# Substitutions in a nanobody designed against an acyl carrier protein

The starting design was a 125-residue nanobody modelled against the helices and adjoining loops of an acyl carrier protein from Methylococcaceae. All structures and changes in binding described here were computed, and none was checked by experiment.

Target sequence: MDKNTVIAQLAAHLQHSAPEQTGELTPDTPLLDDWFAHSMEVIQMVLFLEQRFGIKLGDADISADNFETLDALSDFVLAKLAG

Starting nanobody: QVQLQESGGGLVQAGGSLRLSCAASGGTSDIAVMGWFRQAPGKEREFVAASSVRDDNTYYADSVRGRFTISRDNAKNTVYLEMNSLKPEDTAVYYCAALRMWRDGSGRKEISFFWGQGTQVTVSS

Backbone model:
């Protein structure tokens, strides 16, 4: 699965889970202040990642570094799929 | 640095009730959400319920809505899950989870997430 496909799926999920957000969502858009403003959006993303990609997230995986942008989050997903 | 300790699991007959507890210790002041997930044998881990610490909102999976109640004791940093009208399909290991959200000294938003070790709930028919 290529990075652009992962980014598209993550973006589609965020648009669905945080419909009140109207700003542009690009691979570099900072997520933690706006798209993950409510803590439940982070929980929903964790569930989405595990169900959609069949990966398991441990304590260290759920971090600002991994969740800060679609670019970072997609790299994390690809690394989990490869391992 | 947050440690989560679950308790209250066990064996119960269908239609029965159980109350799970999860006590948080360590750096608990920034906990934004506490909640419960479960994993049945051979299935994916699924969300059960969550309580937002700051605004008292609660969230439930459709499969447990109306039967399970999440609550918190902020003085003890403890979340509870009251499980009523239990069904064999509720059999699973139940995991407590906590999400911390804070801003560091530079103003950057940080997150960290913690899982408990789990407590077994078995509902016999």
């Amino acid at each position: 699965m290529d990075k652009n496909t992962v980014i598209a799926q993550l973006a589609a999920h965020l648009q669905h889970s945080a419909p009140e957000q109207t700003g542009e969502l690009t691979p570099d858009t900072p997520l933690l202040d706006d798209w993950f403003a409510h803590s439940m959006e982070v929980i929903q993303m964790v569930l989405f990642l595990e169900q959609r990609f069949g990966i398991k997230l441990g304590d260290a995986d759920i971090s600002a570094d991994n969740f800060e942008t679609l670019d970072a989050l997609s790299d994390f997903v690809l690394a989990k799929l490869a391992g | 640095q947050v440690q989560l300790q679950e308790s209250g699991g066990g064996l119960v007959q269908a239609g029965g009730s159980l109350r799970l507890s999860c006590a948080a210790s360590g750096g608990t002041s920034d906990i934004a959400v506490m909640g419960w997930f479960r994993q049945a044998p051979g299935k994916e881990r699924e969300f059960v319920a969550a309580s937002s610490v700051r605004d008292d909102n609660t969230y439930y999976a459709d499969s447990v809505r109306g039967r399970f109640t999440i609550s918190r004791d902020n003085a003890k940093n403890t979340v509870y899950l009251e499980m009523n009208s239990l069904k064999p399909e509720d059999t699973a290991v139940y995991y407590c989870a906590a999400l911390r959200m804070w801003r560091d000294g530079s103003g950057r938003k940080e997150i960290s997430f913690f899982w408990g070790q789990g407590t077994q709930v078995t509902v016999s028919s």

Residues are numbered sequentially along each chain, not by an antibody scheme. The nanobody's V33 (CDR1), A50 and Y59 (CDR2), L99 and M101 (CDR3), and framework F37 and F47 covered a largely hydrophobic helical face made of target S39, M40, V42, I43 and L47. Further along CDR3, I111 and F113 met around target I62. Salt bridges bordered these contacts, joining the nanobody's E44 to target K56, R45 to target E50, R103 to target D33, and R108 to target D65 and E68.

Each trial altered the best design so far, called the parent.

## Trial 1: E to N at position 110, I to G at position 111

In CDR3, E110 grazed target A64, while I111 rested against target I62, S63 and F67. The pair of substitutions reduced predicted binding. N110 made only faint contacts, and G111 offered a backbone hydrogen bond to target I62 in place of side-chain packing. The nanobody's R45 also lost its salt bridge. Glycine probably left a hydrophobic surface uncovered, although its effect was not isolated.

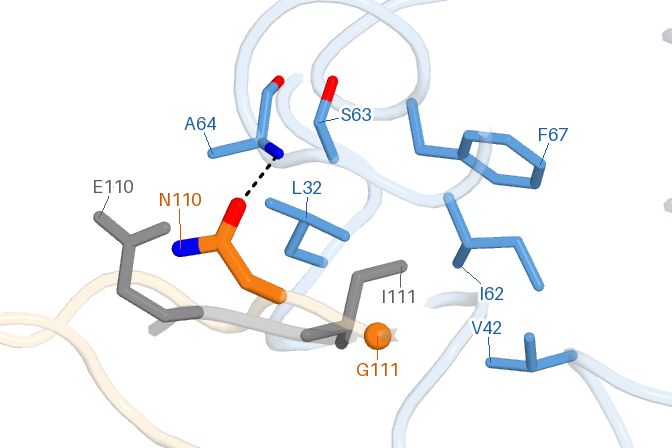
I to G at position 111 and E to N at position 110 near target I62, S63, A64 and F67, with old side chains gray, new ones orange and target residues blue. In every panel, a dashed line is a polar contact in that particular model; the text goes by what most predictions agree on, which may be fewer bonds.

## Trial 2: F to M at position 113

The ring of F113, in CDR3, lay against target I43 and I62. With methionine there, predicted binding was essentially unchanged, and the parent was retained. M113 reached both isoleucines, suggesting that a flexible hydrophobic chain can stand in for the ring.

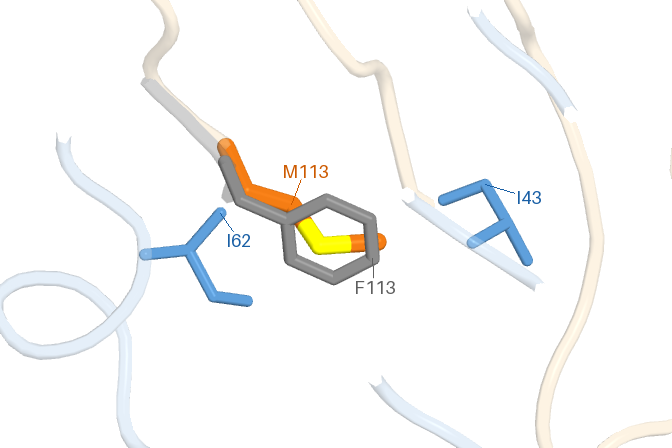
F to M at position 113, beside target I43 and I62.

## Trial 3: L to N at position 99, R to K at position 108

L99 covered target S39, V42 and I43, and R108 paired with target D65 and E68. This variant underperformed in silico. N99 only skimmed the helix, and K108 kept the bridge to target D65 alone. Either loss could explain the result: asparagine suits a nonpolar surface poorly, and lysine lacks arginine's broad charged group for spanning carboxylates.

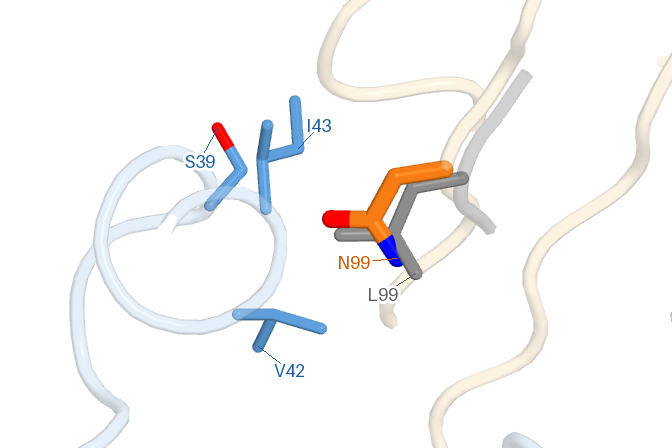
L to N at position 99, beside target S39, V42 and I43.

## Trial 4: S to A at position 112

S112, in CDR3, made only glancing contact with target I62. Alanine is expected to enhance affinity, and this design became the parent. A112 itself remained peripheral, but the nanobody's A32 gained a backbone hydrogen bond to target S39, Y59 reached target L47, and M101 reached target V42. Its F47 lost target M40, and W115 lost its hydrogen bonds. The benefit may have come from a small shift in seating.

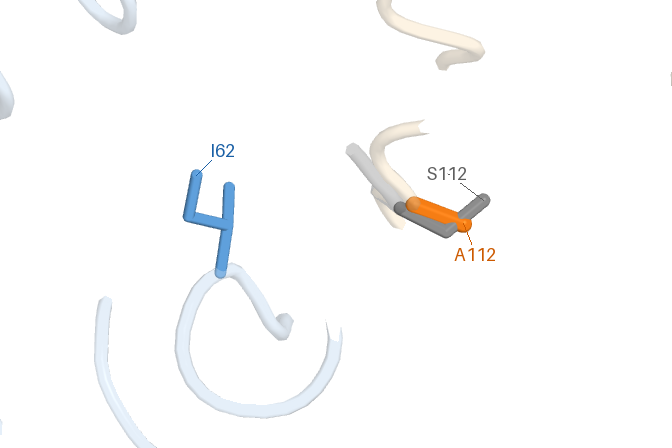
S to A at position 112, near target I62.

## Trial 5: L to I at position 99, K to Y at position 109

L99 sat on the helix around target V42, while K109, also in CDR3, lay against target L32 and hydrogen-bonded to its backbone. Predicted binding fell sharply. I99 kept leucine's partners, but Y109 lost the hydrogen bond, and the contacts gained in trial 4 disappeared. The missing bond or isoleucine's branching near the backbone may have unsettled the loop.

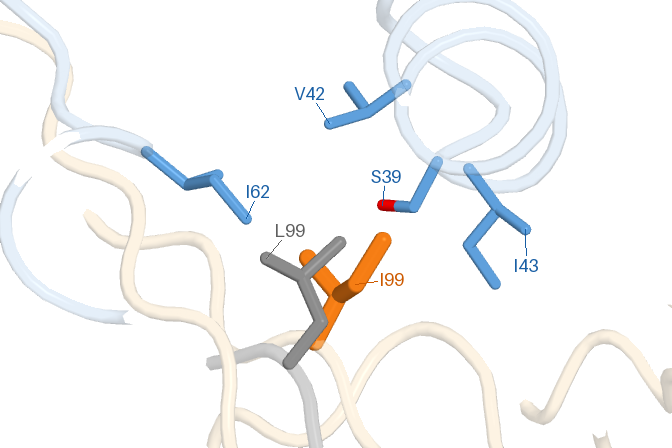
L to I at position 99, with target S39, V42, I43 and I62.

## Trial 6: Y to D at position 59, K to L at position 109

The parent's Y59 touched target L47, and K109 held the backbone of target L32. These substitutions are expected to reduce affinity. The nanobody's new D59 traded aromatic packing for a hydrogen bond to target Q44. L109 still touched target L32 but, having no side-chain donor, could not bond to it. The new polar contact apparently did not repay these losses.

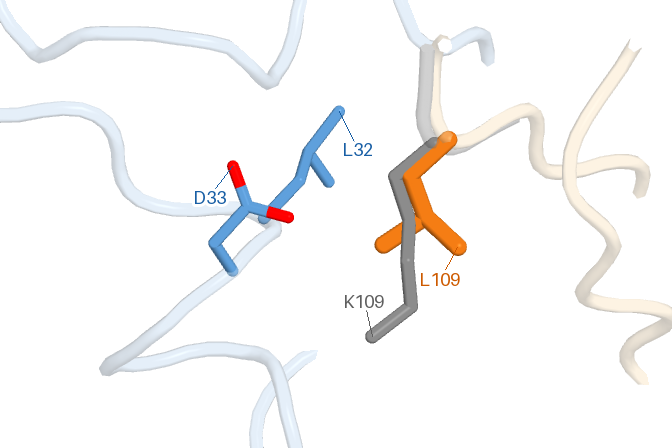
K to L at position 109, beside target L32 and D33.

## Trial 7: R to L at position 100, D to S at position 104

Neither of these CDR3 residues had a lasting contact with the target. The variant outperformed the parent in silico, so both substitutions were carried forward. L100 and S104 also stayed clear of the target, and the nanobody's M101 lost its contact with target V42. The contacts do not explain the gain, which might reflect a change in the loop's preferred shape.

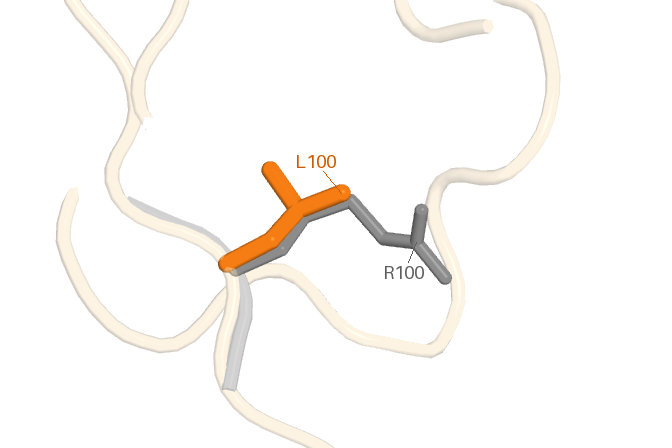
R to L at position 100, with no target residue near enough to draw.

## Trial 8: V to T at position 33, I to R at position 111

In the new parent, V33 lay on target S39, M40 and I43, and I111 nestled among target L32, I62, S63 and F67. Predicted binding was greatly reduced. The nanobody could no longer be placed reliably, so no new contacts could be assigned. Introducing a hydroxyl into one hydrophobic patch and a charge into another was the likely cause.

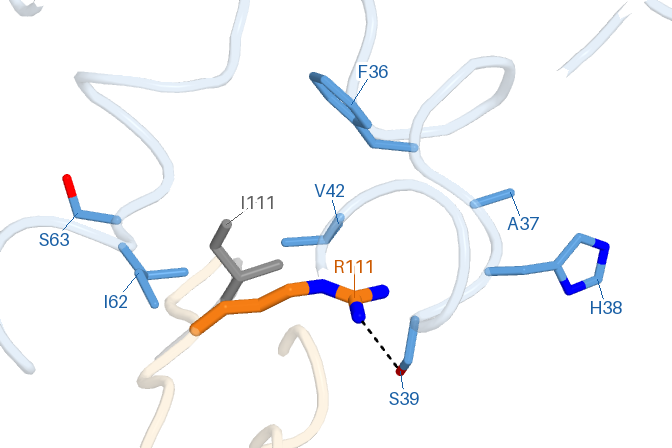
I to R at position 111 in an uncertain pose, with target F36, H38, V42 and I62 among the residues drawn.

## Trial 9: E to D at position 110, F to L at position 113

E110 lay just within reach of target A64, and F113 now leaned on target D59 and I62. The variant underperformed by a wide margin in silico. D110 packed against target A64 and hydrogen-bonded to its backbone, but L113 retained only target I62, and the framework lost its bonds to target K56. Leucine may lack the reach of phenylalanine or methionine, or the aspartate may have pulled the loop out of position.

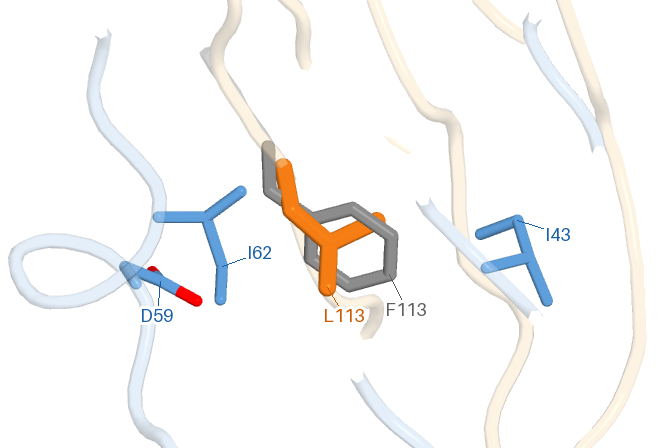
E to D at position 110 accompanied the substitution shown, F to L at position 113, near target I43, D59 and I62.

## Trial 10: N to S at position 57, A to S at position 112

N57, in CDR2, brushed target M40, and A112 brushed target I62. Predicted binding stayed about level, and the parent was kept. Both serines made similarly faint contacts. Because this reversed trial 4 without an evident cost, alanine's advantage may depend on the surrounding sequence, or S57 may have offset its loss.

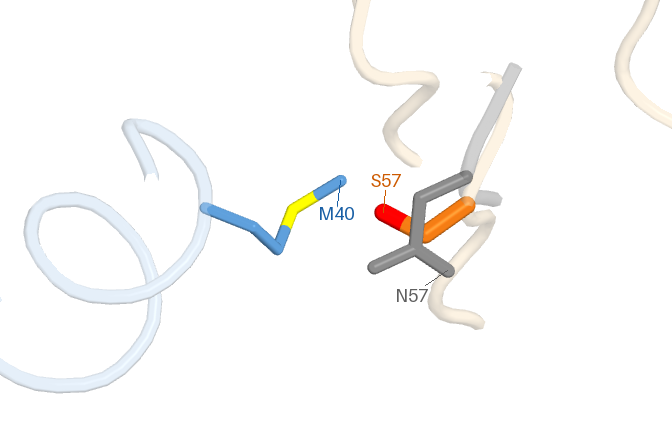
N to S at position 57, near target M40.

## Trial 11: A to V at position 32, W to H at position 102

A32, in CDR1, lightly touched target S39, whereas W102, in CDR3, had no persistent target partner. Together the substitutions are expected to reduce affinity substantially. V32 pressed more closely on target S39, and H102 stayed off the target. These contacts give no clear explanation, though valine could crowd the helix or tryptophan could have supported the loop.

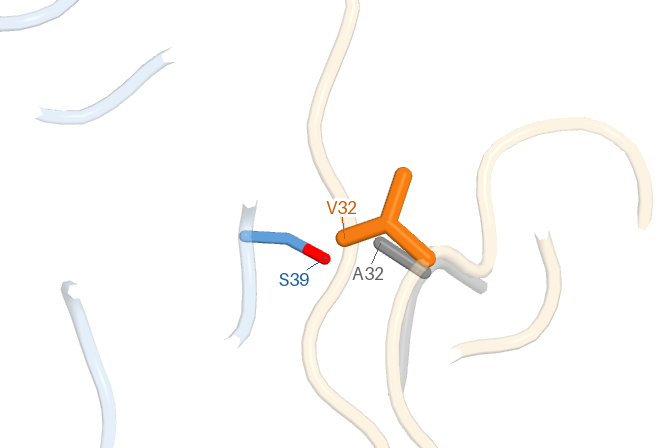
A to V at position 32, beside target S39.

## Trial 12: I to L at position 111

I111 occupied the patch formed by target L32, I62, S63 and F67. Its isomer leucine performed comparably in silico and was not adopted. L111 kept target S63 and F67 while exchanging the other partners for target V42 and A64. The patch therefore seemed to accept either shape of aliphatic side chain.

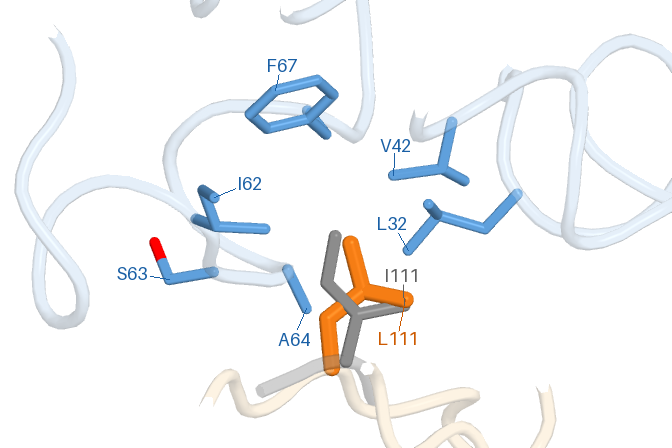
I to L at position 111, among target L32, V42, I62, S63, A64 and F67.

## Trial 13: K to R at position 109, F to Y at position 113

K109 was bonded to the backbone of target L32, and F113 contacted target D59 and I62. Although both substitutions were conservative, predicted binding was reduced. R109 and Y113 preserved those contacts, leaving the cause unclear. Arginine's bulk or the cost of burying tyrosine's hydroxyl could have been responsible.

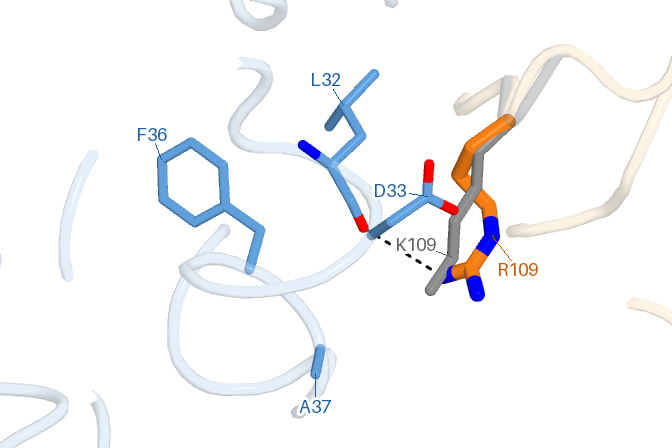
K to R at position 109, with target L32, D33, F36 and A37.

## Trial 14: S to F at position 29, V to I at position 33

Within CDR1, S29 made no regular target contact, and V33 rested on target S39, M40 and I43. Predicted binding improved, making this variant the parent. F29 remained away from the target, while I33 kept valine's partners. Framework F37 and F47 gained packing against target I43, and F47 against target M40, although the bonds to target K56 were lost. The larger isoleucine plausibly filled the interface better, but an indirect contribution from F29 cannot be excluded.

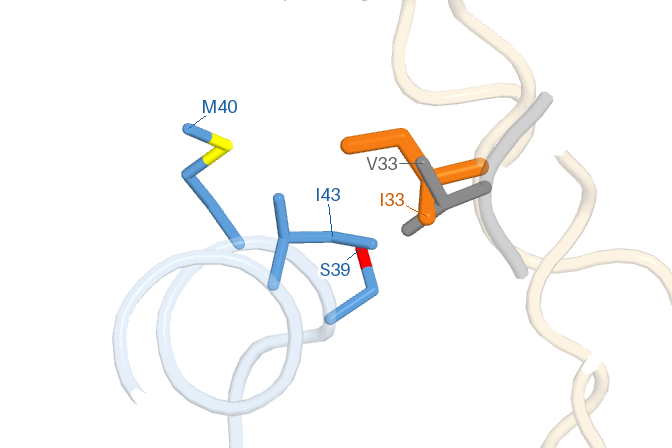
V to I at position 33, against target S39, M40 and I43.

## Trial 15: S to K at position 52

S52, in CDR2, sat at the fringe of the interface near target S39. Lysine made no appreciable difference to predicted binding, so the parent stood. K52 grazed target H38 and S39 without forming a salt bridge, suggesting room at this edge but no acidic partner within reach.

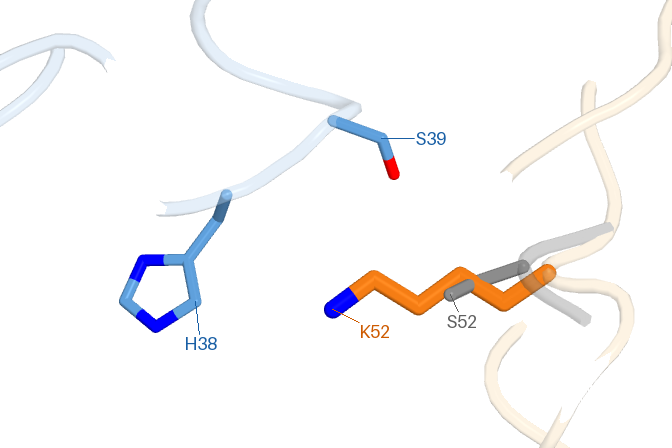
S to K at position 52, near target H38 and S39.

## Trial 16: M to A at position 101, R to S at position 108

M101 packed against target S39, and R108 bridged target D65 and E68. The shortened side chains underperformed in silico. Neither A101 nor S108 kept hold of the target, and the nanobody's F47 lost target I43. The missing packing and charge pairing probably both mattered, but their shares could not be separated.

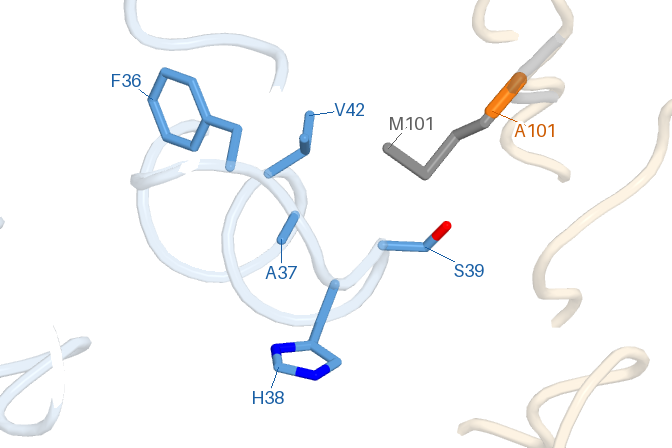
M to A at position 101, with target H38, S39 and V42.

## Trial 17: R to G at position 108, F to Y at position 113

R108 engaged the same acidic residues, while F113 spanned target I43 and I62. A large reduction in affinity is expected for this pair. G108 made no stable contact, Y113 kept only target I62, and the nanobody's W115 lost its contacts with target L57 and G58. Lost salt bridges, a more flexible loop and a hydroxyl near nonpolar residues may have compounded one another.

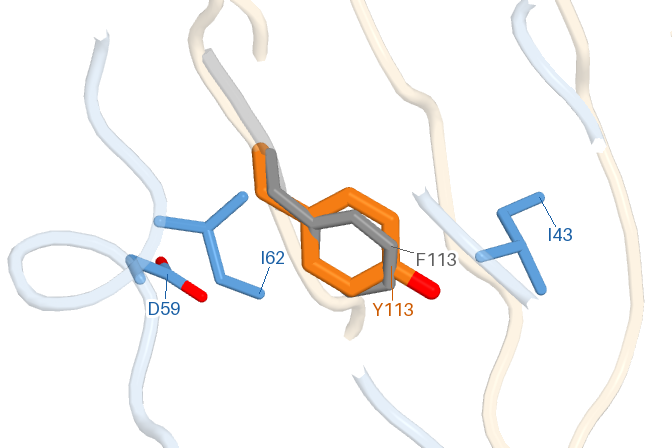
F to Y at position 113, beside target I43, D59 and I62.

## Trial 18: L to Y at position 99, I to L at position 111

L99 contacted target S39 and V42, and I111 filled the patch beside target F67. This design fell far below the parent in silico. Y99 kept leucine's partners, but L111 touched only target S63 and A64, and the nanobody's K109 and W115 lost hydrogen bonds to the target backbone. Since L111 alone had been tolerated in an earlier parent, the bulky tyrosine was the likelier source of disruption.

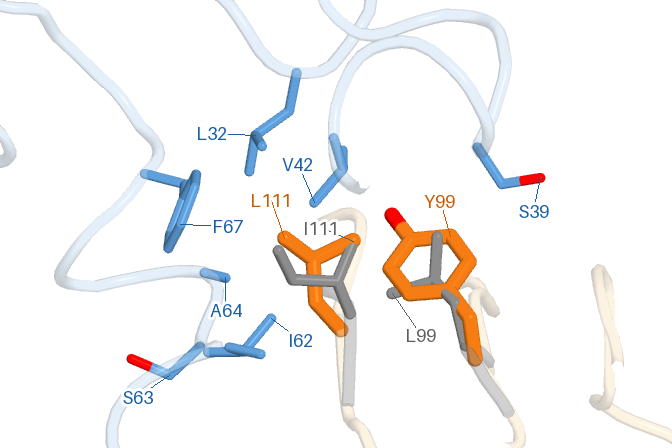
L to Y at position 99 and I to L at position 111, with target S39, V42, S63, A64 and F67.

## Trial 19: I to S at position 33, M to F at position 101

I33 covered target S39, M40 and I43, and M101 also touched target S39. Predicted binding declined, and the parent was retained. S33 hydrogen-bonded to target S39 but gave up the hydrophobic packing, while F101 spread across target H38, S39 and V42. The broader aromatic contact apparently could not compensate for removing isoleucine.

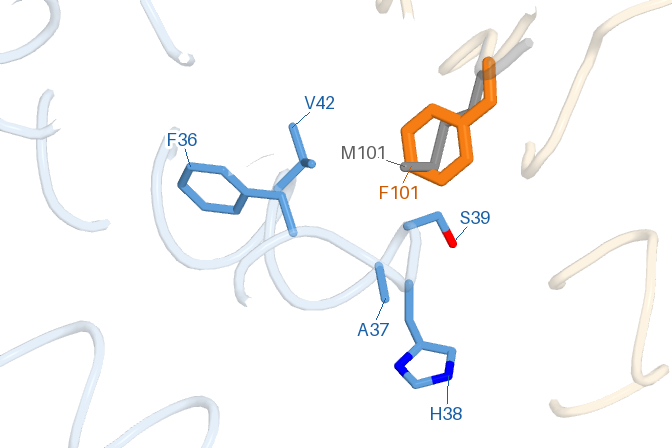
M to F at position 101, against target H38, S39 and V42.

## The final design

The best design came from trial 14. It carried S to F at position 29, V to I at position 33, R to L at position 100, D to S at position 104 and S to A at position 112. Its interface was modelled with confidence, and it far outperformed the starting nanobody in silico, even though only I33 among the new residues packed firmly against the target.

Final nanobody: QVQLQESGGGLVQAGGSLRLSCAASGGTFDIAIMGWFRQAPGKEREFVAASSVRDDNTYYADSVRGRFTISRDNAKNTVYLEMNSLKPEDTAVYYCAALLMWRSGSGRKEIAFFWGQGTQVTVSS

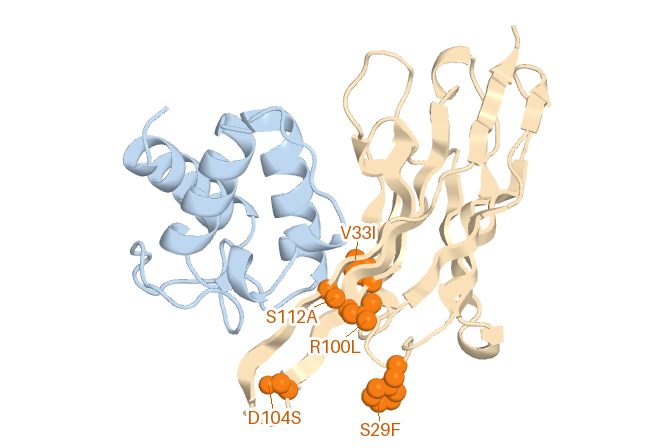
The final complex, with the target pale blue, the nanobody pale orange and side chains that differ from the start as orange spheres.

## What this target wants from a binder

The predictions favor hydrophobic cover for the helix bearing target M40, V42 and I43, supplied by the nanobody's I33, L99 and M101 and its aromatic F37, F47 and Y59. Around target I62 and F67, they favor isoleucine or leucine at nanobody position 111 and phenylalanine or methionine at position 113.

At the rim, the models favor arginine at nanobody position 108 for target D65 and E68, and lysine at position 109 for the backbone of target L32. The nanobody's R103 and R45 paired with target D33 and E50, and its W115 bonded to the target backbone, but these residues were never varied.

The predictions argue against polar residues at nanobody positions 33 and 99, glycine or charge at 111, tyrosine at 99 or 113, and shortening R108. Most of these warnings rest on paired substitutions, so they are inferences about each position. Throughout, a new hydrogen bond did not rescue predicted binding when hydrophobic packing was lost alongside it.